Designing a minibinder against a DUF1425 domain-containing protein

An arginine stands out among the small threonine, valine and alanine side chains on a strand of our target, a DUF1425 domain-containing protein from a Polyangiaceae bacterium. It offers a positive charge and hydrogen-bond donors to an 84-residue minibinder that lies across this strand and its neighbours. All structures and effects on binding described here come from computation, with no experiment behind them.

Target sequence: MHFSKSVVLSLLVLCACGGPLKYAPKATARAPEADAAIVADVKEAQHATRLSVKLEHLAPPGRIQEGSKTYLVWQRKSSDTAWTRVAALAYDEGSREGKLEEATVPETSFQVMVTAEEKPDAASPSPHVVVEQKVNQ

Starting binder: MEEKIKEYVDEVIEAVKNFMPEEMIEEALNSGRAFNFVGPDGGEVISADPIFIESKFGEENKDYVLELIKKKAKEYLEEKKKEQ

Backbone model:
Amino acid sequence: MHFSKSVVLSLLVLCACGGPLKYAPKATARAPEADAAIVADVKEAQHATRLSVKLEHLAPPGRIQEGSKTYLVWQRKSSDTAWTRVAALAYDEGSREGKLEEATVPETSFQVMVTAEEKPDAASPSPHVVVEQKVNQ
Amino acid sequence: MEEKIKEYVDEVIEAVKNFMPEEMIEEALNSGRAFNFVGPDGGEVISADPIFIESKFGEENKDYVLELIKKKAKEYLEEKKKEQ
């Protein structure tokens, strides 16, 4: 009969890491002064992520592209899949801040993009990208 | 208009049931934040943010629709707790 107690104890010690993934991607040349913060709280056991997005020093959408009224957040699993709309940013012109406080993404590894859009129900993203980020990839 | 709102809210709640872990539903309700999510593999998209709801149903219905979503999500969690 053999006991491998040392190996078992070593494996258990490695579980102490935690906390949400935090990103500060550089905004595109369309919004060169914008400061982005993306927080992804990945729930591996539930195969889902709690996502938040904040952009500061963000111009009104019409300054990014004439006719744009809102910013939309998009998600896709990989470069091989289509972008799917997540939510509009709540944009405050006075503070020049756009925020998505929380959204649920049913993936643990994915890509995020923020675009300026004419309508909040856009079916696919416009070319007017202000932020991109790979999450847990 | 009322039937369209009911249909939309039912779609949102079905997505909550199918795609949100219960812990995340409870966190969203406690924070008062909108329910936003994506169907798997680029499936049907349901947006429930205030800007989308206002654009779809008008400013006069925005708060009503948001509160109805929260009420039904809370009812779902209460039913799930009784089953435990």

At the start, the binder's strand, including Asn36, Phe37 and Val38, runs beside the target's Thr104. The following loop covers the target's Thr84 to Ala88, including the arginine, Arg85, and the binder's second and third helices touch either side of the site. Each design makes substitutions in the best binder so far and is compared with it.

All told, the E27H/I51R variant is predicted to bind more weakly. The binder's Glu27 had formed a salt bridge with the target's Arg50, while its Ile51 rested on the target's Ala88. Histidine gives up the negative charge and arginine brings a positive one to a nonpolar contact. Either could hurt, and the variant has no reliable modelled position on the target.

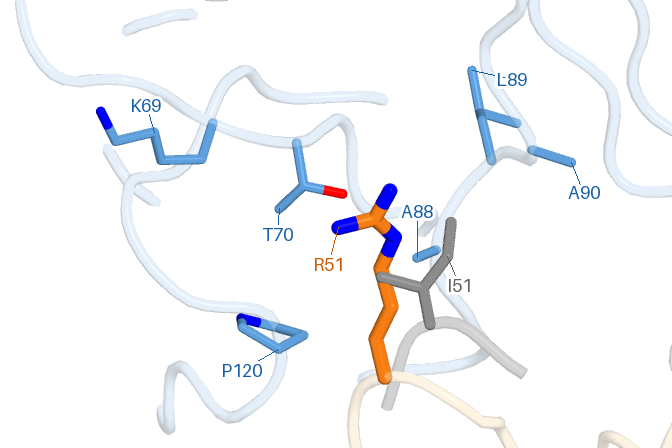
I51R near the target's Ala88, Ala90 and Pro120, with the old side chain gray, the new one orange and target residues blue. In every panel, a dashed line is a polar contact in that particular model; the discussion ignores those that don't recur across predictions.

Once E27M/S47D is in the sequence, affinity is expected to be lower. Methionine cannot keep the salt bridge to the target's Arg50. Aspartate might seem a good replacement for the binder's Ser47, which hydrogen-bonds to the target's Arg85, but the complex is too uncertain to show whether the charges meet.

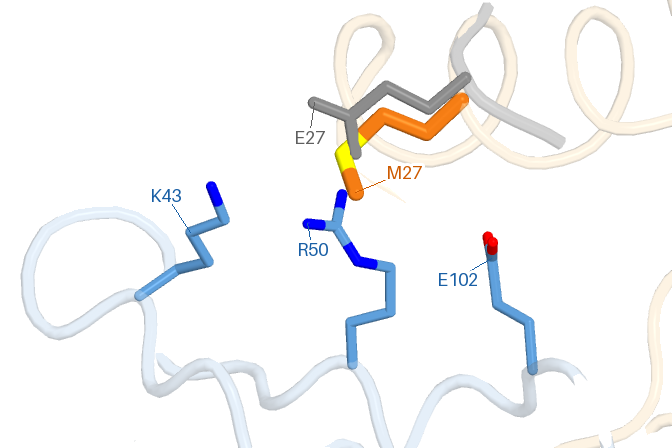
E27M near the target's Lys43, Arg50 and Glu102, with the variant laid onto the earlier design's pose.

The V38I/F52G variant is predicted to bind less avidly than the best design so far. The binder's Val38 had nestled against the target's Thr84 and Val86, and its Phe52, on the third helix, against Asp121. One side chain grows and the other disappears. With no dependable arrangement to inspect, we cannot divide the blame.

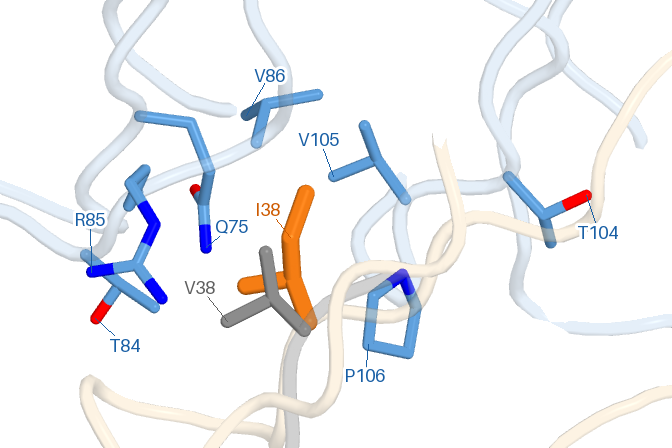
V38I among the target's Thr84, Val86, Val105 and Pro106.

As I read the prediction, M24N/S47D is a loss for binding. The binder's Met24, on the second helix, had lain against the target's Arg50 and Thr104, which the shorter, polar asparagine may reach less well. The docking is uncertain, and Asp47 again arrives with another substitution, so its own effect is unknown.

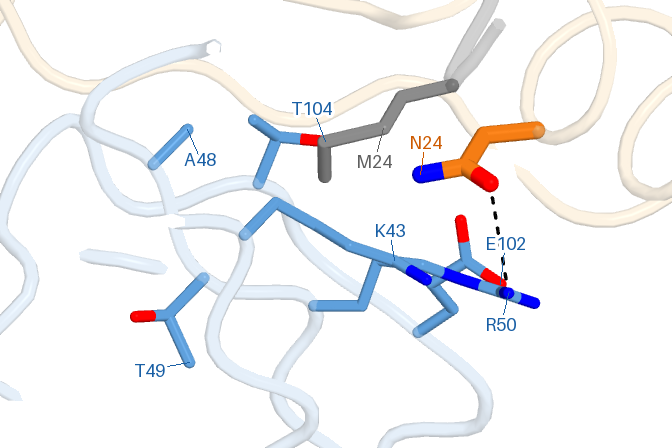
M24N near the target's Arg50 and Thr104.

Taken together, V45L/F52T gives weaker computed binding. The binder's Val45 had touched the target's Thr84 and Arg85 from the loop. Leucine adds bulk there, while threonine removes the ring that met the target's Asp121. The partners settle into no trustworthy arrangement, leaving the cause open.

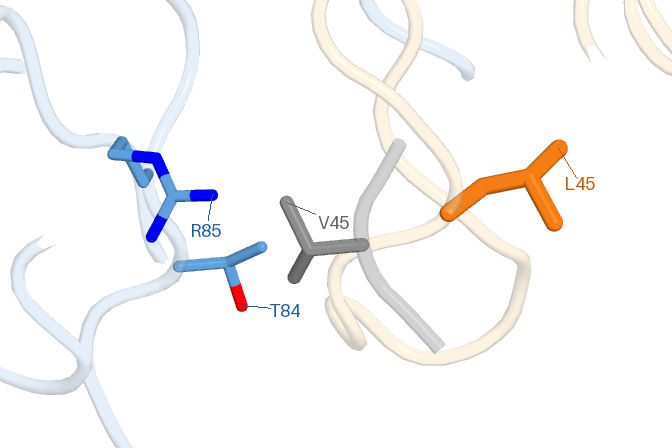
V45L beside the target's Thr84 and Arg85.

With S47N alone, predicted affinity falls. Asparagine can hydrogen-bond, as the binder's Ser47 did with the target's Arg85, but it is longer and needs a different geometry. Perhaps the loop as it stands accommodates it poorly, although the model is too unsure to show this.

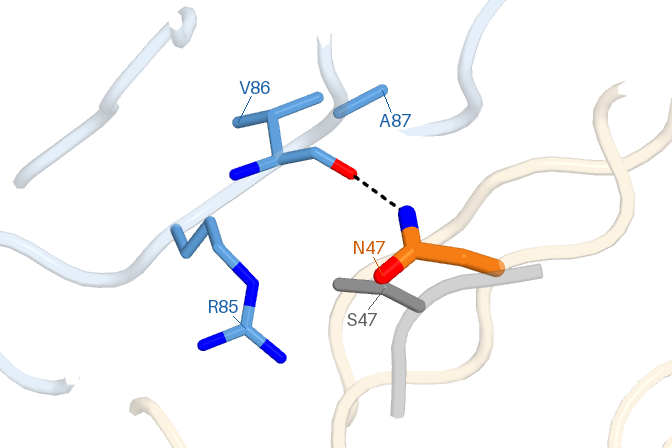
S47N beside the target's Arg85, Val86 and Ala87.

The A28Y variant is expected to bind less avidly than the best design so far. The binder's Ala28, on the second helix, only grazed the target's Glu102. A tyrosine ring could fill space there or crowd it, and the lack of a well-defined complex leaves crowding as only a guess.

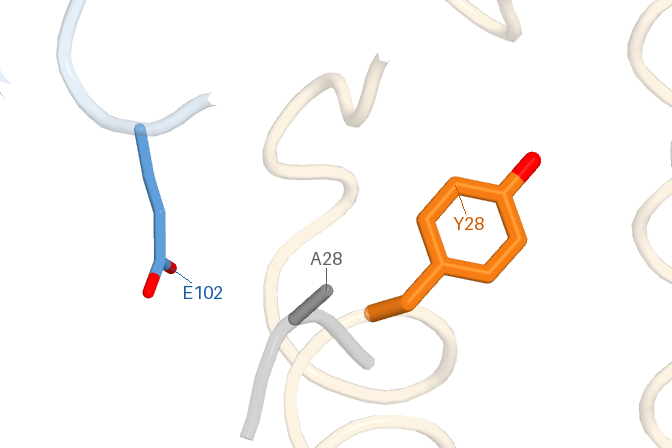
A28Y near the target's Glu102.

To my eye, P21E/A34I is a predicted loss. The binder's Pro21 had leaned on the target's Gln46 and Ala48, and its Ala34 had brushed Glu102. Glutamate removes proline's backbone restraint and isoleucine adds branched bulk, so either might reshape its loop. No convincing placement emerges, and the starting design remains the best so far.

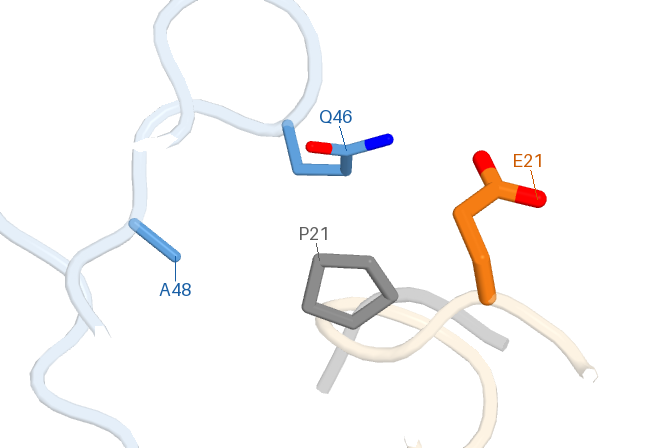
P21E near the target's Gln46 and Ala48.

All told, the V45S variant is predicted to bind far more strongly. Where valine simply lay against the target's Thr84 and Arg85, serine hydrogen-bonds to the Arg85 backbone. An exposed strand backbone has polar groups that a hydroxyl can satisfy and a hydrocarbon cannot, which plausibly explains the gain. The binder's Pro40 also meets the target's Pro106, while the binder's Asn36 loses a hydrogen bond to the target's Glu102 backbone. V45S is carried forward.

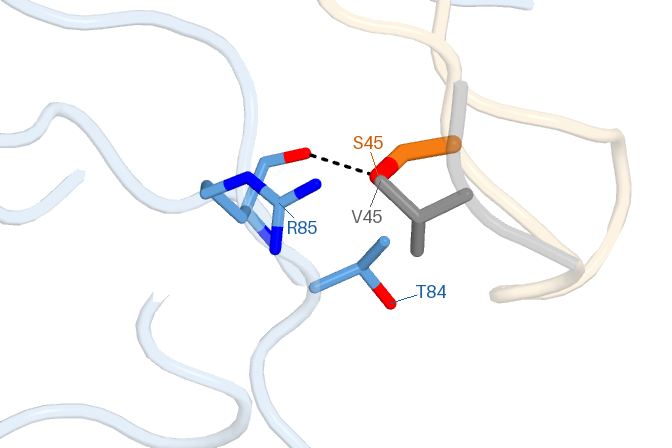
V45S beside the target's Thr84 and Arg85.

Once S47N is added to this new background, expected affinity is lower. Both serine and asparagine hydrogen-bond to the target's Arg85 and to its Val86 backbone, so the local contacts do not explain the drop. The binder's Pro40 does come away from the target's Pro106, which may reflect a shift in the loop.

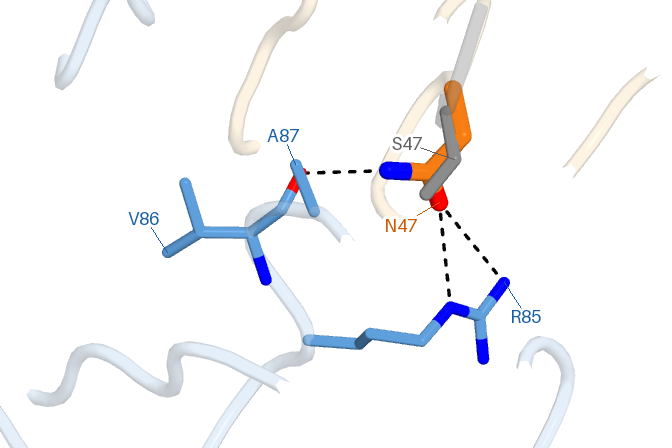
S47N with the target's Arg85, Val86 and Ala87.

The F52G variant is predicted to bind far less avidly than the best design so far. The binder loses the ring that rested on the target's Asp121, and the complex can no longer be modelled reliably. Glycine also tends to loosen helices, so this background may depend on phenylalanine for contact, shape or both.

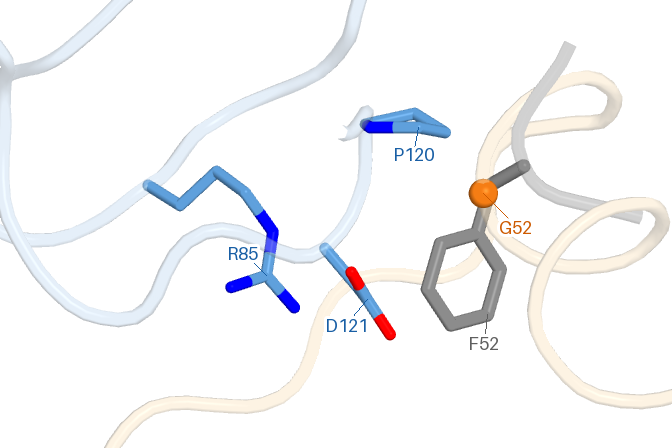
F52G near the target's Arg85, Pro120 and Asp121.

The way I see it, G39M is a loss in computed binding. This loop position, just beyond the binder's strand, skims the target's Pro106 as either glycine or methionine. The binder's Asn36 even regains its bond to the target's Glu102 backbone, so the contacts offer no clear reason for the decline.

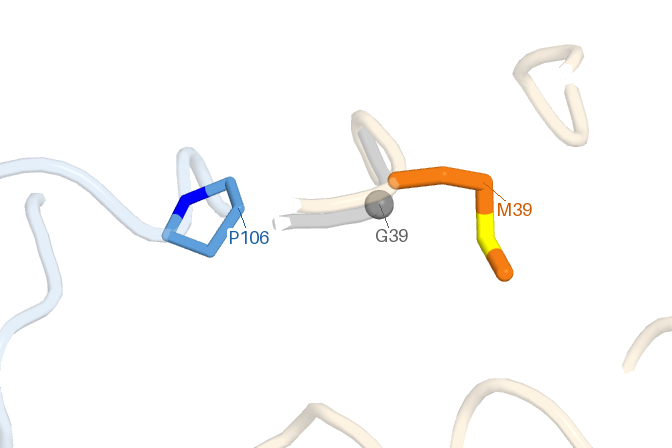
G39M near the target's Pro106.

On balance, E7K/I25T is modelled to bind more weakly. Neither position, on the binder's first and second helices, touches the target consistently before or after. The binder's Asn36 recovers its bond to the target's Glu102, and its Asp41 meets the target's Thr81. Those additions do not account for a loss, and an indirect effect of charge or helix packing is only a possibility.

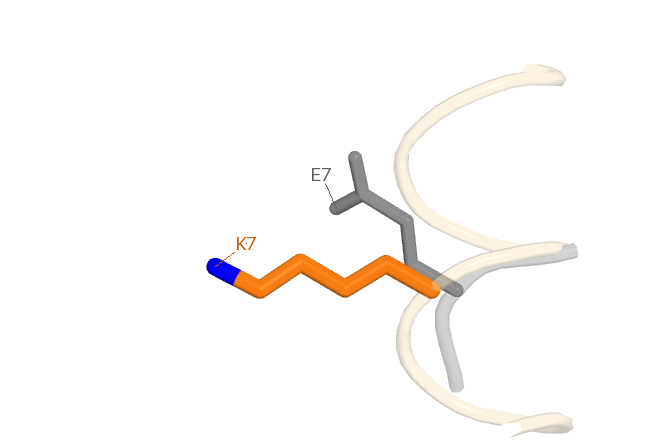
E7K, with no target residue close enough to be drawn.

With G39M/S47N in the sequence, predicted affinity is far higher. The binder's Met39 still only skims the target's Pro106, and its Asn47 keeps serine's hydrogen bonds to Arg85 and the Val86 backbone. Meanwhile, the binder's Met20 leaves the target's Thr104, and its Pro21 leaves Gln46 and Ala48.

Each substitution alone was unfavorable in this same background, so the gain belongs to the pair. Both lie in the loop after the binder's strand and may reseat it together, though the contacts do not reveal how. Both are carried forward alongside V45S.

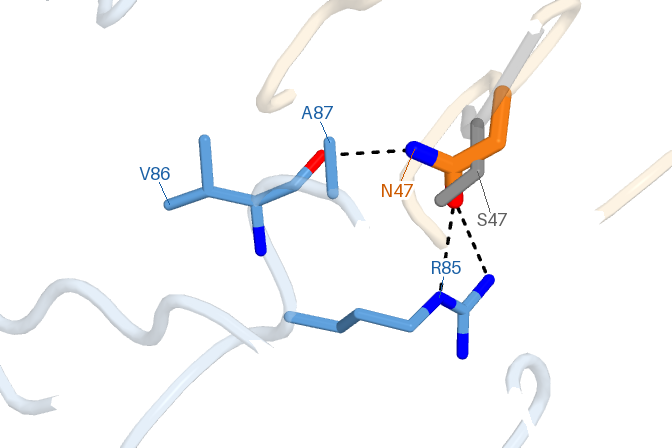
S47N next to the target's Arg85, Val86 and Ala87.

The V16I/E83Q variant is expected to bind far less avidly than the best design so far. These positions, on the binder's first and fourth helices, stay clear of the target. Elsewhere, the binder's Pro21, Met24 and Arg33 pick up contacts with the target's Gln46, Thr104 and Glu102, respectively. The large loss is unexplained, and it warns against equating added contacts with a better design.

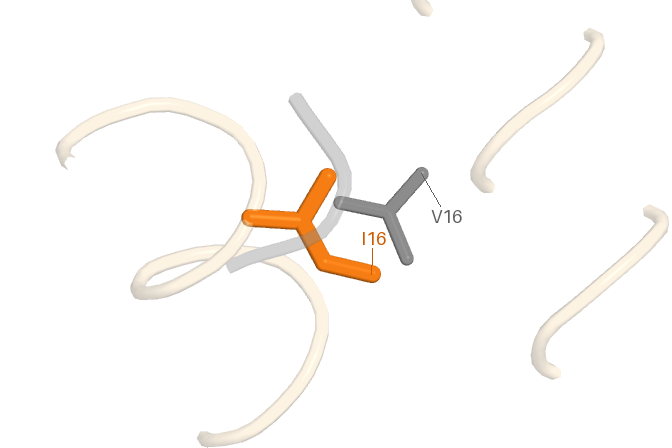
V16I, with no target residue near enough to be shown.

As I read the model, F52G is now a non-event for binding. The binder gives up its contact with the target's Asp121, and its Ser55 leaves Pro120, while its Asn47 gains contact with the target's Ala87. The same substitution was very costly before G39M/S47N, so the revised loop may rely less on the third helix. With no gain, Phe52 stays.

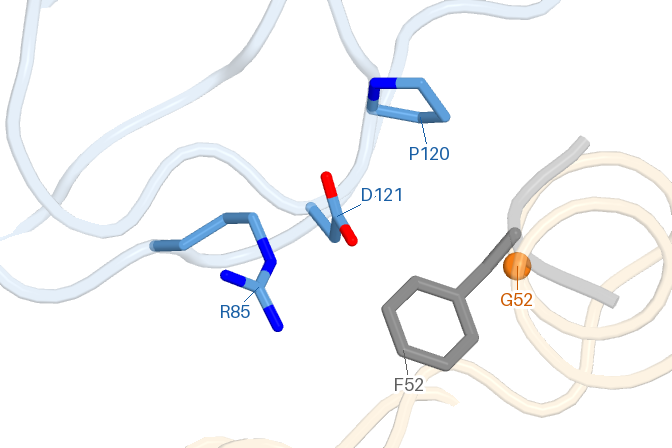
F52G with the target's Arg85, Pro120 and Asp121.

All told, E11R/N18K has weaker predicted binding. Both positions lie on the binder's first helix and make no lasting contact with the target, before or after. The added positive charge could be unwelcome near a site bearing arginines, but no contact change supports that idea.

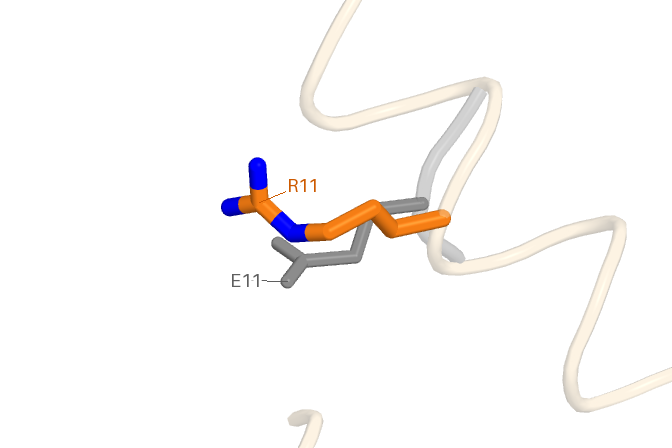
E11R, with no target residue within drawing distance.

Once M39W is in place, computed affinity is far lower. Tryptophan loses methionine's light touch on the target's Pro106. Next door, the binder's Val38 loses both its backbone hydrogen bond with the target's Thr104 and its contact with Val105. The bulky ring probably disturbs the strand pairing, and renewed contacts from the binder's Met20 and Pro21 do not compensate.

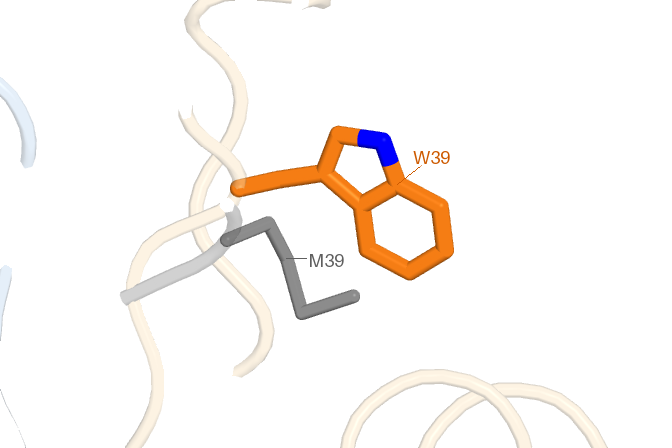
M39W, with no target residue close enough to appear.

The V38I variant is predicted to bind far less avidly than the best design so far. Isoleucine keeps valine's contacts with the target's Thr84, Val86 and Pro106 and its backbone bond to Thr104, but loses Val105. The extra carbon may keep it from seating fully. The binder gains outlying contacts, including a salt bridge from its Glu27 to the target's Lys43, to no avail.

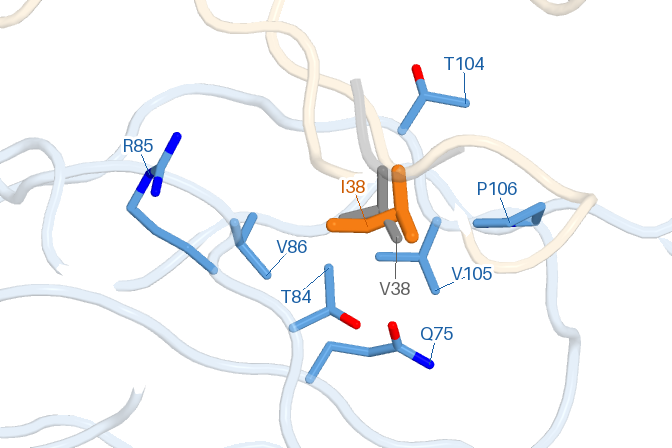
V38I surrounded by the target's Thr84, Val86, Thr104, Val105 and Pro106.

The best design overall is G39M/V45S/S47N, which has a confidently modelled interface and far stronger predicted binding than the start.

Final binder: MEEKIKEYVDEVIEAVKNFMPEEMIEEALNSGRAFNFVMPDGGESINADPIFIESKFGEENKDYVLELIKKKAKEYLEEKKKEQ

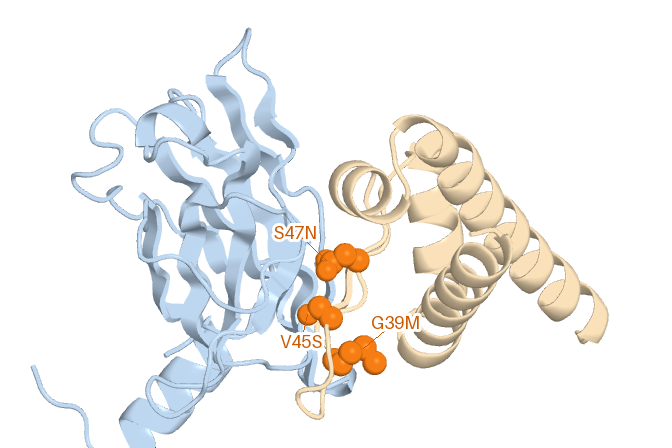
The whole final complex, with the target pale blue, the binder pale orange and side chains that differ from the start as orange spheres.

For this target, the predictions favor a binder strand that pairs with the target's Thr104 through the backbones of the binder's Asn36 and Val38, with Phe37 resting on the same threonine. Position 38 does best with valine, fitted among the target's Thr84, Val86, Val105 and Pro106. Along the target's Arg85 and Val86, the favored binder side chains are polar: Ser45 and Asn47 for hydrogen bonds, with Glu44 forming a salt bridge to the arginine. Asn47 and Met39 help only as a pair, and were combined only with Ser45 present.

Around this core, the modelled binder sets Pro40 on the target's Pro106, Ile51 on its Ala88, Ala90 and Pro120, and Met24 on its Arg50, while the binder's Arg33 pairs with the target's Glu102. Most of these roles were never tested alone, and the importance of the binder's Phe52 depends on the background. The predictions argue against isoleucine at binder position 38, tryptophan at 39, and assuming that substitutions away from the interface are harmless.